# Designing a minibinder against PaaI

The target was the bacterial acyl-coenzyme A thioesterase PaaI.

Target sequence: MEMEAQDPAQRLAERCVAAMLERDPASSGLGMRLLRVAPGEAELSMRIVPHMLNGHQNCHGGFIFTLADSAFACACNSFDRLTVGQSCTIHYIRPVTAGTVLTARARRLAEAGRSGIYDVLVLDEQEQVVATFRGQSRTVGGSMLGGE

Starting binder sequence: SSKEARKFYKEAPRLLGKPKVRMIERKNNVFLVFEDAGKRYMRQGTKEEAKRVVEKGEKPEFPFSKILKQ

Backbone model:
């Protein structure tokens, strides 16, 4: 099979996201786990635990936002070009409680020059939509891996 | 792409019959890389899972989110 020699973009995406997550105490501290990466795509999971809950026993939207934002960041930085988020919009669709594992699935929708548009869906274990997120990215620098 | 991701996620153990599996460890993170039949897939794992899968040849868990819930 022609896997390793023919897929340099995939290997680059894997290295970029691994390097990002190594430097990201917010993602590790919140228990985020990488489920998949590809060029311009990333999927992360996060289990909702009691300290993430509001007074109504639902996950605080800020934690849902952080998960979506992290998937967005991984997706847009999968090209070994330092890329930042410029703006984003999130819509909260369904509440979730402790014990739920959320999955954020980010993918690139469009790119022009240094700008990119990414969608992220945040899903529960039944694949129901918990939140929708759209981020606008901007590439601001060169290699994030430093020639590794 | 959403359809393909859902299909791969649910069928990965079957599509990766006996994959070539490697571990990548970076600081506090462990990643498992699977290669088989023209497919390549990386997900995060744990050091304990990597030892079982890479060193002892045990079957990897798919999807990873089930491990976190159990």
């Amino acid at each position: 099979m022609e896997m390793e020699a023919q897929d340099p973009a995939q290997r680059l995406a894997e290295r970029c996201v691994a390097a990002m997550l190594e430097r990201d105490p917010a993602s590790s501290g919140l228990g985020m786990r990488l489920l998949r990466v590809a060029p311009g795509e990333a999927e992360l999971s996060m289990r909702i635990v009691p300290h993430m809950l509001n007074g109504h026993q639902n996950c605080h939207g800020g934690f849902i936002f952080t998960l979506a934002d992290s998937a967005f960041a991984c997706a847009c930085n999968s090209f070994d070009r330092l890329t930042v988020g410029q703006s984003c919009t999130i819509h909260y669709i369904r509440p979730v409680t402790a014990g739920t594992v959320l999955t954020a699935r980010a993918r690139r929708l469009a790119e022009a020059g240094r700008s990119g548009i990414y969608d992220v869906l945040v899903l529960d274990e039944q694949e129901q939509v918990v939140a929708t997120f759209r981020g606008q990215s901007r590439t601001v620098g060169g290699s994030m891996l430093g020639g590794e | 792409s959403s359809k393909e991701a859902r299909k791969f996620y649910k069928e990965a153990p079957r599509l990766l019959g006996k994959p070539k599996v490697r571990m990548i460890e970076r600081k506090n993170n462990v990643f498992l890389v699977f290669e088989d039949a023209g497919k390549r897939y990386m997900r995060q794992g744990t050091k304990e899972e990597a030892k079982r899968v890479v060193e002892k040849g045990e079957k990897p868990e798919f999807p990873f989110s089930k491990i976190l819930k159990q």

All structures and binding effects described here were computed, not measured.

## The binder's strands and the loop at position 27

In trial 1, predicted binding was preserved under the binder loop replacement Lys27→Pro. Neither version could be placed reliably on the target, so there were no contacts to interpret. The starting design remained the current lead.

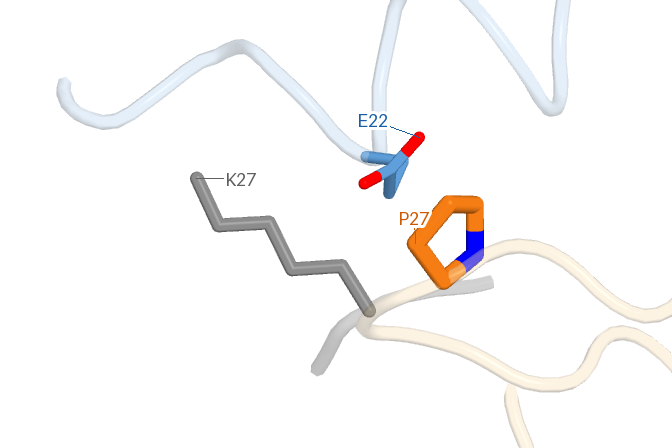
Lys27→Pro near target Glu22, with the old side chain gray, the new one orange and target residues blue. Throughout, dashed lines are the polar contacts of just the one model drawn; the description keeps to bonds found in a majority of the models.

In trial 2, Met42→Gly in the third strand appeared to leave the modelled binder worse at binding. Glycine has no side chain and tends to destabilize strands, but with both placements uncertain, that explanation was only a guess. Met42 stayed.

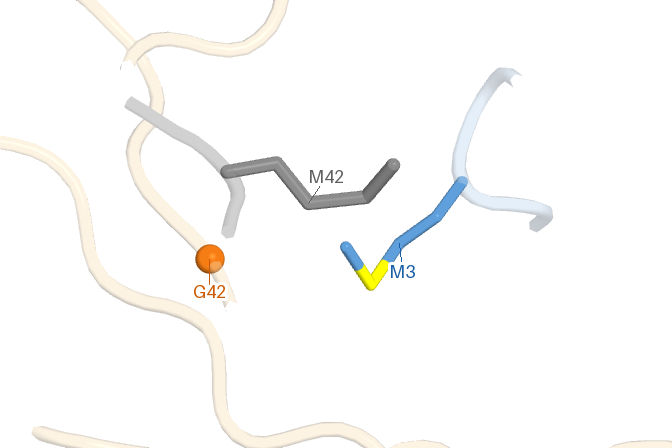
Met42→Gly with target Met3, the old binder laid onto the new pose.

Trial 3, Gln44→Ser in the same strand, strengthened predicted binding. A credible pose emerged, in which Ser44 lay against target Arg33 and Leu34 and hydrogen-bonded to both through its backbone. Its hydroxyl also bonded to the backbone of target Leu34. A short polar side chain probably let the main chains approach more closely than glutamine had. This variant became the current lead.

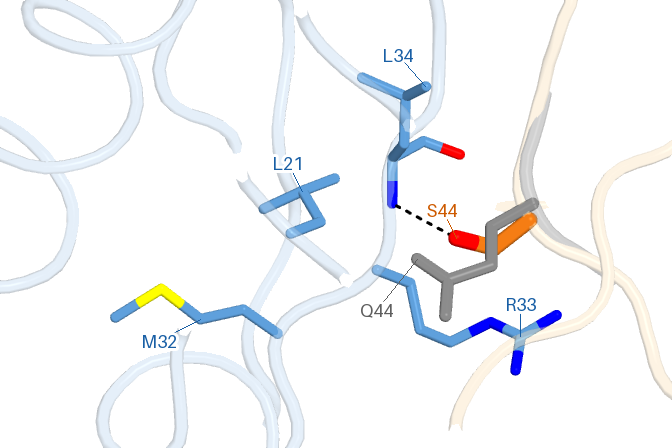
Gln44→Ser with target Leu21, Met32, Arg33 and Leu34.

In trial 4, the variant combining Lys3→Asn, Arg22→Ile, Lys27→Met and Thr46→Glu looked like a worse binder than the current lead in the prediction. Its placement became uncertain. Previously, first-strand Arg22 had formed a salt bridge with target Glu4, and the Lys27 backbone had bonded to target Glu22. Third-strand Thr46 had only grazed target Arg33, and Lys3 in the first helix had made no lasting contact. No single replacement could be blamed, and all were dropped.

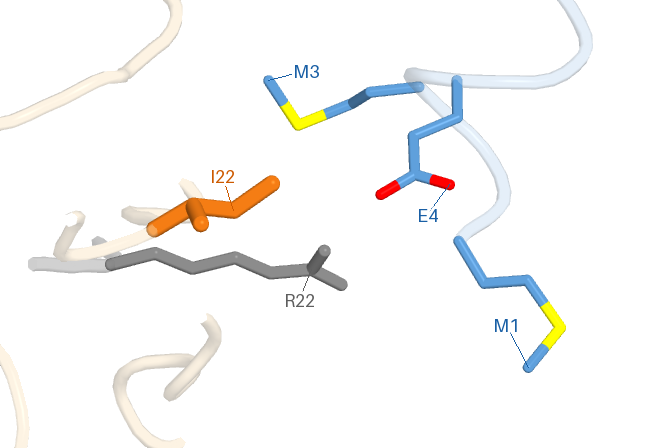
Arg22→Ile with target Met1, Met3 and Glu4.

## The target strand around Arg33 and the nearby helix

In trial 5, under Arg43→Ile in the third strand, computed binding was greatly improved. Arg43 had rested on target Leu35 while holding its positive charge near target Arg33. Isoleucine kept the leucine contact, presumably relieved the repulsion, and supplied a branched side chain suited to strands.

The pose also shifted. Binder Arg22 gained a salt bridge with target Glu14, and binder Met42 settled against target Leu34, while binder Asn28 and Asn29 lost bonds to the target helix backbone. Ile43 was carried forward.

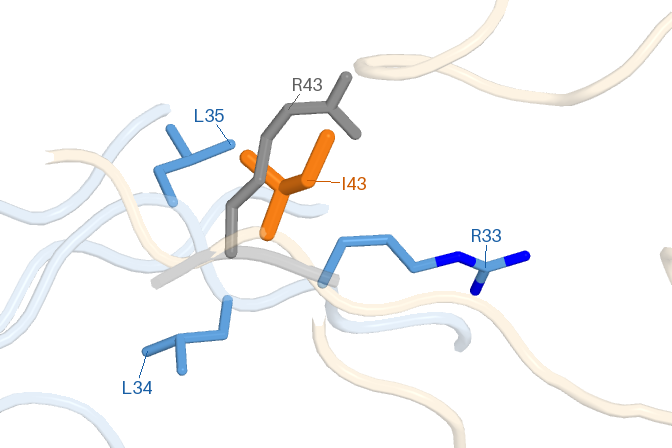
Arg43→Ile with target Arg33, Leu34 and Leu35.

In trial 6, the third-strand pair Tyr41→Ile and Ser44→Ala left the design far worse at binding in the model. No dependable pose remained. Tyr41 had only brushed target Leu35, whereas Ser44 had bonded to the target Leu34 backbone through a hydroxyl that alanine lacks. That loss was a plausible cause, though it was not tested alone. Neither replacement was kept.

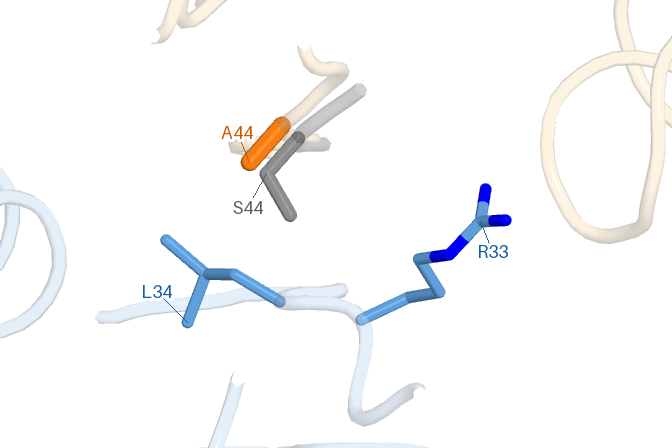
Ser44→Ala with target Arg33 and Leu34.

Trial 7, Asn29→Arg in the second strand, sharply weakened predicted binding. Asn29 had hydrogen-bonded to target Glu22 through both backbone and side chain, and with arginine the binder could no longer be placed with confidence. Offering an opposite charge to the glutamate was apparently not enough in this design, and Asn29 stayed.

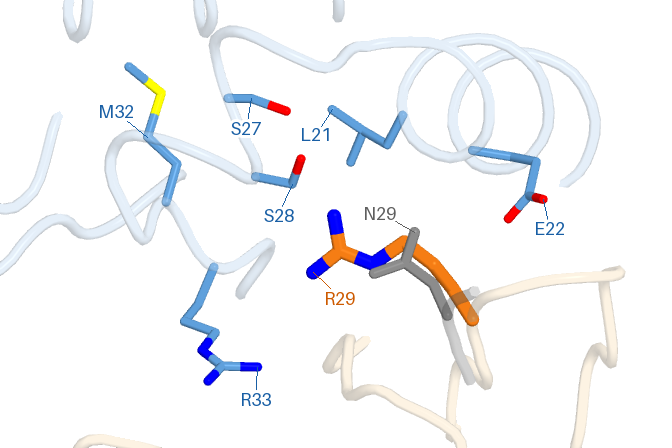
Asn29→Arg with target residues including Leu21, Glu22, Ser27 and Ser28.

## The binder's last loop and neighboring strand

In trial 8, the variant with Gly45→Phe and Phe62→Gln was predicted to be a better binder than the current lead. In the third strand, Phe45 packed against target Arg33, which glycine had scarcely reached. In the loop, Phe62 had rested on target Leu35, Ser45 and Val101. Gln62 instead contacted target Arg33 and hydrogen-bonded to target Ser45 and the target Gly31 backbone. An aromatic ring suits arginine's broad side chain, but either replacement could have supplied the gain. Both were kept.

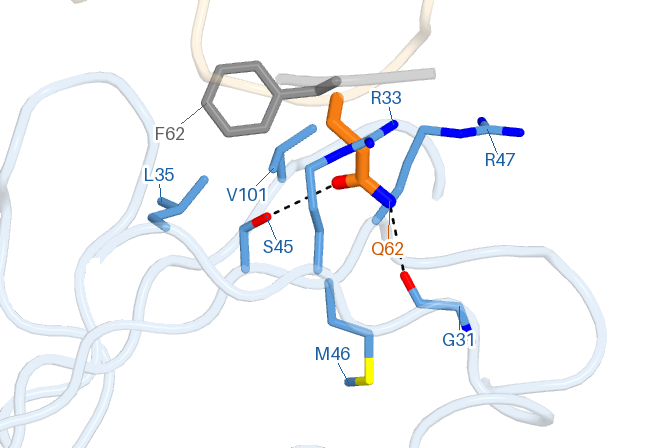
Phe62→Gln with target residues including Gly31, Arg33, Leu35, Ser45 and Val101.

In trial 9, modelled binding was essentially preserved under the loop replacement Pro63→Leu. Proline had touched target Ser45 and Val101, while leucine found no consistent partner. Binder Phe45 and Glu61 lost contacts with target Arg33, but binder Ile67 gained one and binder Ile43 regained target Leu35. These changes may have balanced, and the current lead stood.

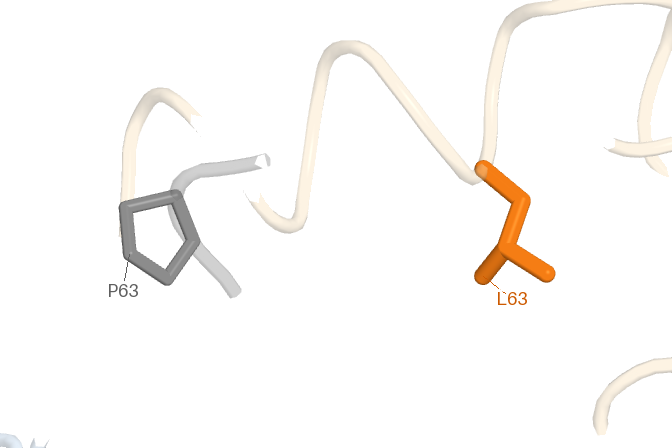
Pro63→Leu, the old binder laid onto the new pose, with no target residue near enough to draw.

In trial 10, Glu61→Pro in the same loop appeared to make the modelled design worse at binding. A backbone hydrogen bond to target Arg33 gave way to simple packing, and binder Phe45 lost its hold on that arginine. Similar losses had been tolerated in trial 9, so the contacts did not fully explain the result. Proline's rigidity may have contributed, and it was rejected.

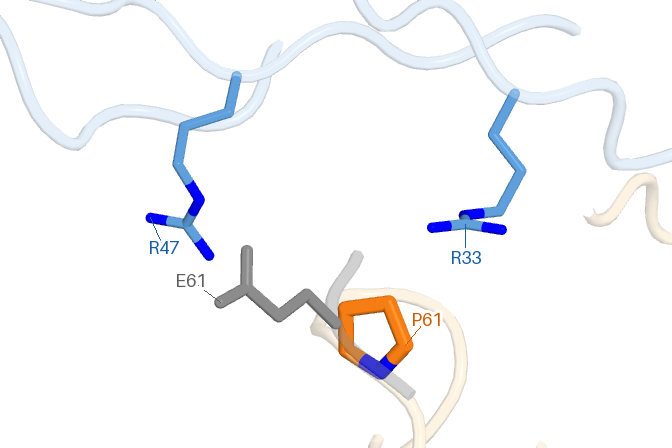
Glu61→Pro with target Arg33 and Arg47.

Trial 11, Arg40→Asp with Phe45→Leu in the third strand, greatly weakened computed binding. Arg40 had packed against target Gln10, which aspartate hardly reached, and Leu45 lost the ring's contact with target Arg33. Binder Ile43 and Ser44 also lost contacts along the target strand. Both the charge reversal near target Glu14 and the looser strand packing were possible causes. The pair was discarded.

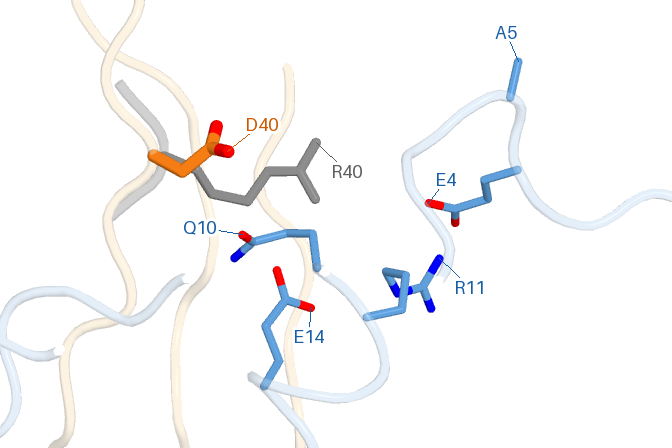
Arg40→Asp with target residues including Gln10, Arg11 and Glu14.

In trial 12, the variant with Ile24→Trp, Arg26→Asp, Ser44→Leu and Glu49→Asp looked like a far worse binder than the current lead in the model. Asp26, in a loop, put a negative charge beside target Glu22. Leu44 kept the main-chain pairing with target Leu34 but lost the hydroxyl bond and the backbone bond to target Arg33. These seemed likelier causes than first-strand Trp24, which rested on target Ala18, or second-helix Asp49, which retained a salt bridge with target Arg33. None was kept.

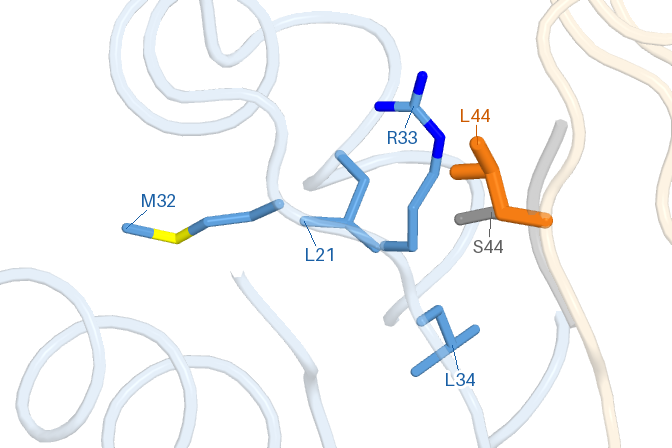
Ser44→Leu with target Leu21, Met32, Arg33 and Leu34.

In trial 13, under Pro13→Lys, Lys20→Arg, Glu61→Lys and Gln62→Phe, predicted binding was improved. The contacts offered little explanation. Position 13 made no steady contact before or after, and loop residue Arg20 merely skimmed target Met3. Positions 61 and 62 lost their hydrogen bonds to the target, although binder Ile43 regained target Leu35. Removing proline from the first helix might have steadied the fold, but that was not isolated. All the replacements entered the current lead.

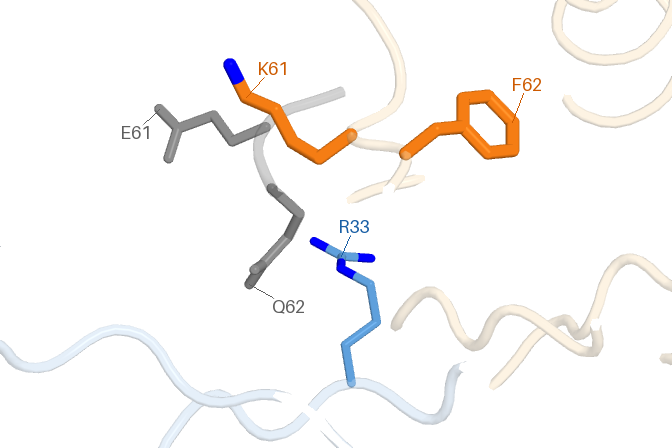
Gln62→Phe and Glu61→Lys with target Arg33, the old binder laid onto the new pose.

## The loop facing target Glu22

In trial 14, Lys27→Pro again left the modelled design no better or worse at binding. Proline, which has no backbone amide hydrogen, traded a hydrogen bond to target Glu22 for packing against it. New contacts from binder Arg26 to target Ala18 and Ala19 may have compensated. Lys27 stayed.

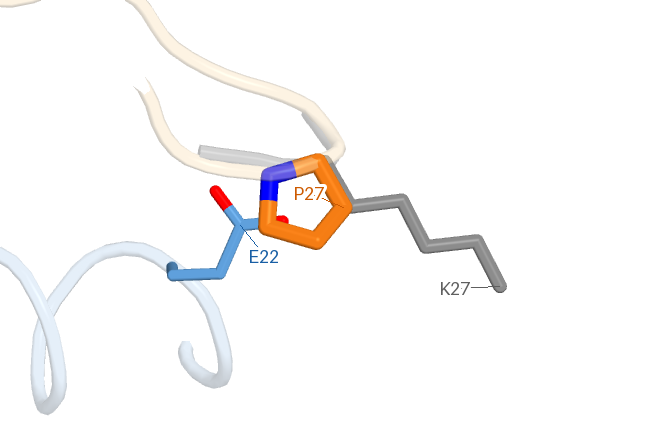
Lys27→Pro with target Glu22.

Trial 15, Asn28→Ala in the same loop, left predicted binding much as it was. Alanine gave up the side-chain hydrogen bond and packing with target Glu22 but kept the backbone bond, suggesting that this side chain added little. The current lead was unchanged.

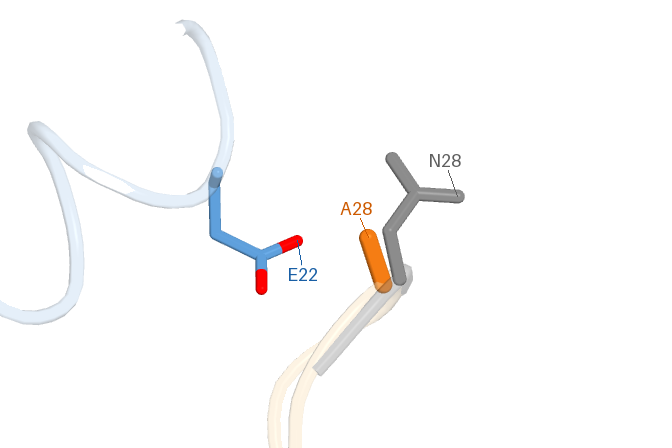
Asn28→Ala with target Glu22.

In trial 16, the variant with Lys27→Pro and Asn29→Arg was computed to be neither a better nor a worse binder than the current lead. Both positions lost their hydrogen bonds to target Glu22, but Arg29 bonded to target Ser27 and the backbones of target Leu21 and Asp24. The contrast with trial 7 suggested that arginine's effect depended on context, whether Pro27 or the replacements adopted in between. The pair was not carried forward.

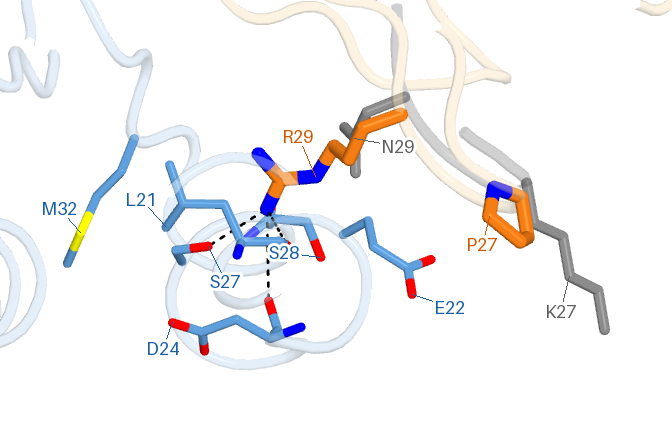
Asn29→Arg and Lys27→Pro with target residues including Leu21, Glu22, Asp24 and Ser27.

## Either side of the paired strands

In trial 17, expected binding was impaired under Glu49→Tyr in the second helix. Glutamate had formed a salt bridge with target Arg33, while neutral tyrosine made no stable contact. Binder Ile43 also lost its packing against that arginine. An acid here probably helped hold the arginine in place, and Glu49 was retained.

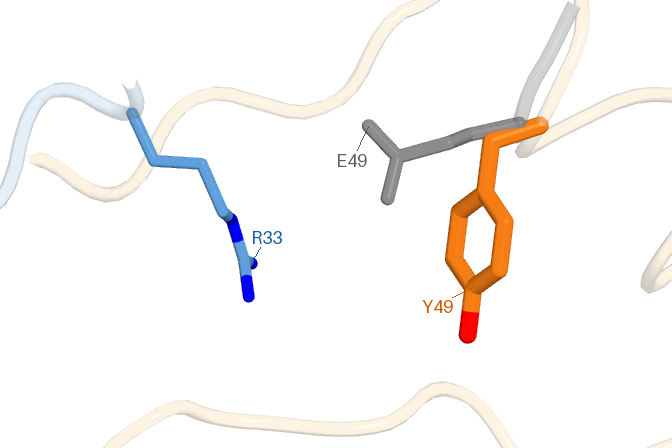
Glu49→Tyr with target Arg33.

In trial 18, Phe31→Tyr with Phe45→Leu appeared to leave the modelled design far worse at binding. Second-strand Phe31 had covered target Ala18, Leu21 and Leu34. Tyrosine gained a hydrogen bond to target Glu22 but lost target Leu21, so its hydroxyl may have disturbed this nonpolar patch. Position 45 only grazed target Arg33 either way, yet Leu45 had also featured in the large decline of trial 11 and could not be cleared. Both were dropped.

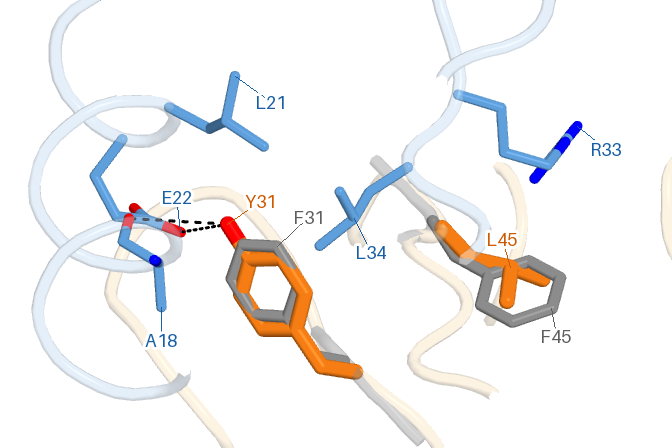
Phe31→Tyr and Phe45→Leu with target Ala18, Leu21, Glu22, Arg33 and Leu34.

## The whole interface

The best design came from trial 13 and was predicted to bind far better than the start, with a confidently modelled interface. It carried Pro13→Lys, Lys20→Arg, Arg43→Ile, Gln44→Ser, Gly45→Phe and Glu61→Lys, while position 62 had returned to phenylalanine.

Final binder sequence: SSKEARKFYKEAKRLLGKPRVRMIERKNNVFLVFEDAGKRYMISFTKEEAKRVVEKGEKPKFPFSKILKQ

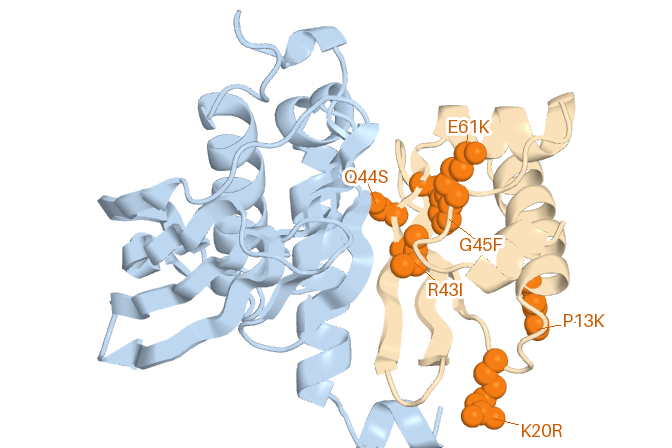
The final complex, with the target pale blue, the binder pale orange and side chains that differ from the start as orange spheres.

The predictions favored a binder strand paired with target Arg33 to Leu35. The clearest evidence supported a small hydroxyl-bearing side chain at binder position 44, an uncharged branched one at 43, and an acid at 49 facing target Arg33. Nonpolar Phe31 and Met42 covered the patch around target Ala18 and Leu34. Binder Arg22 and Arg40 formed salt bridges with target Glu14, though neither was tested alone. Binder residues 27 to 29 held target Glu22 largely through their backbones and tolerated some variation.

The predictions disfavored positive charge at binder position 43, glycine at 42, tyrosine at 49 and proline at 61, while arginine at 29 was risky. Less certainly, because they came in combinations, they also disfavored acids at 26 or 40, tyrosine at 31, leucine at 45 and loss of the Ser44 hydroxyl.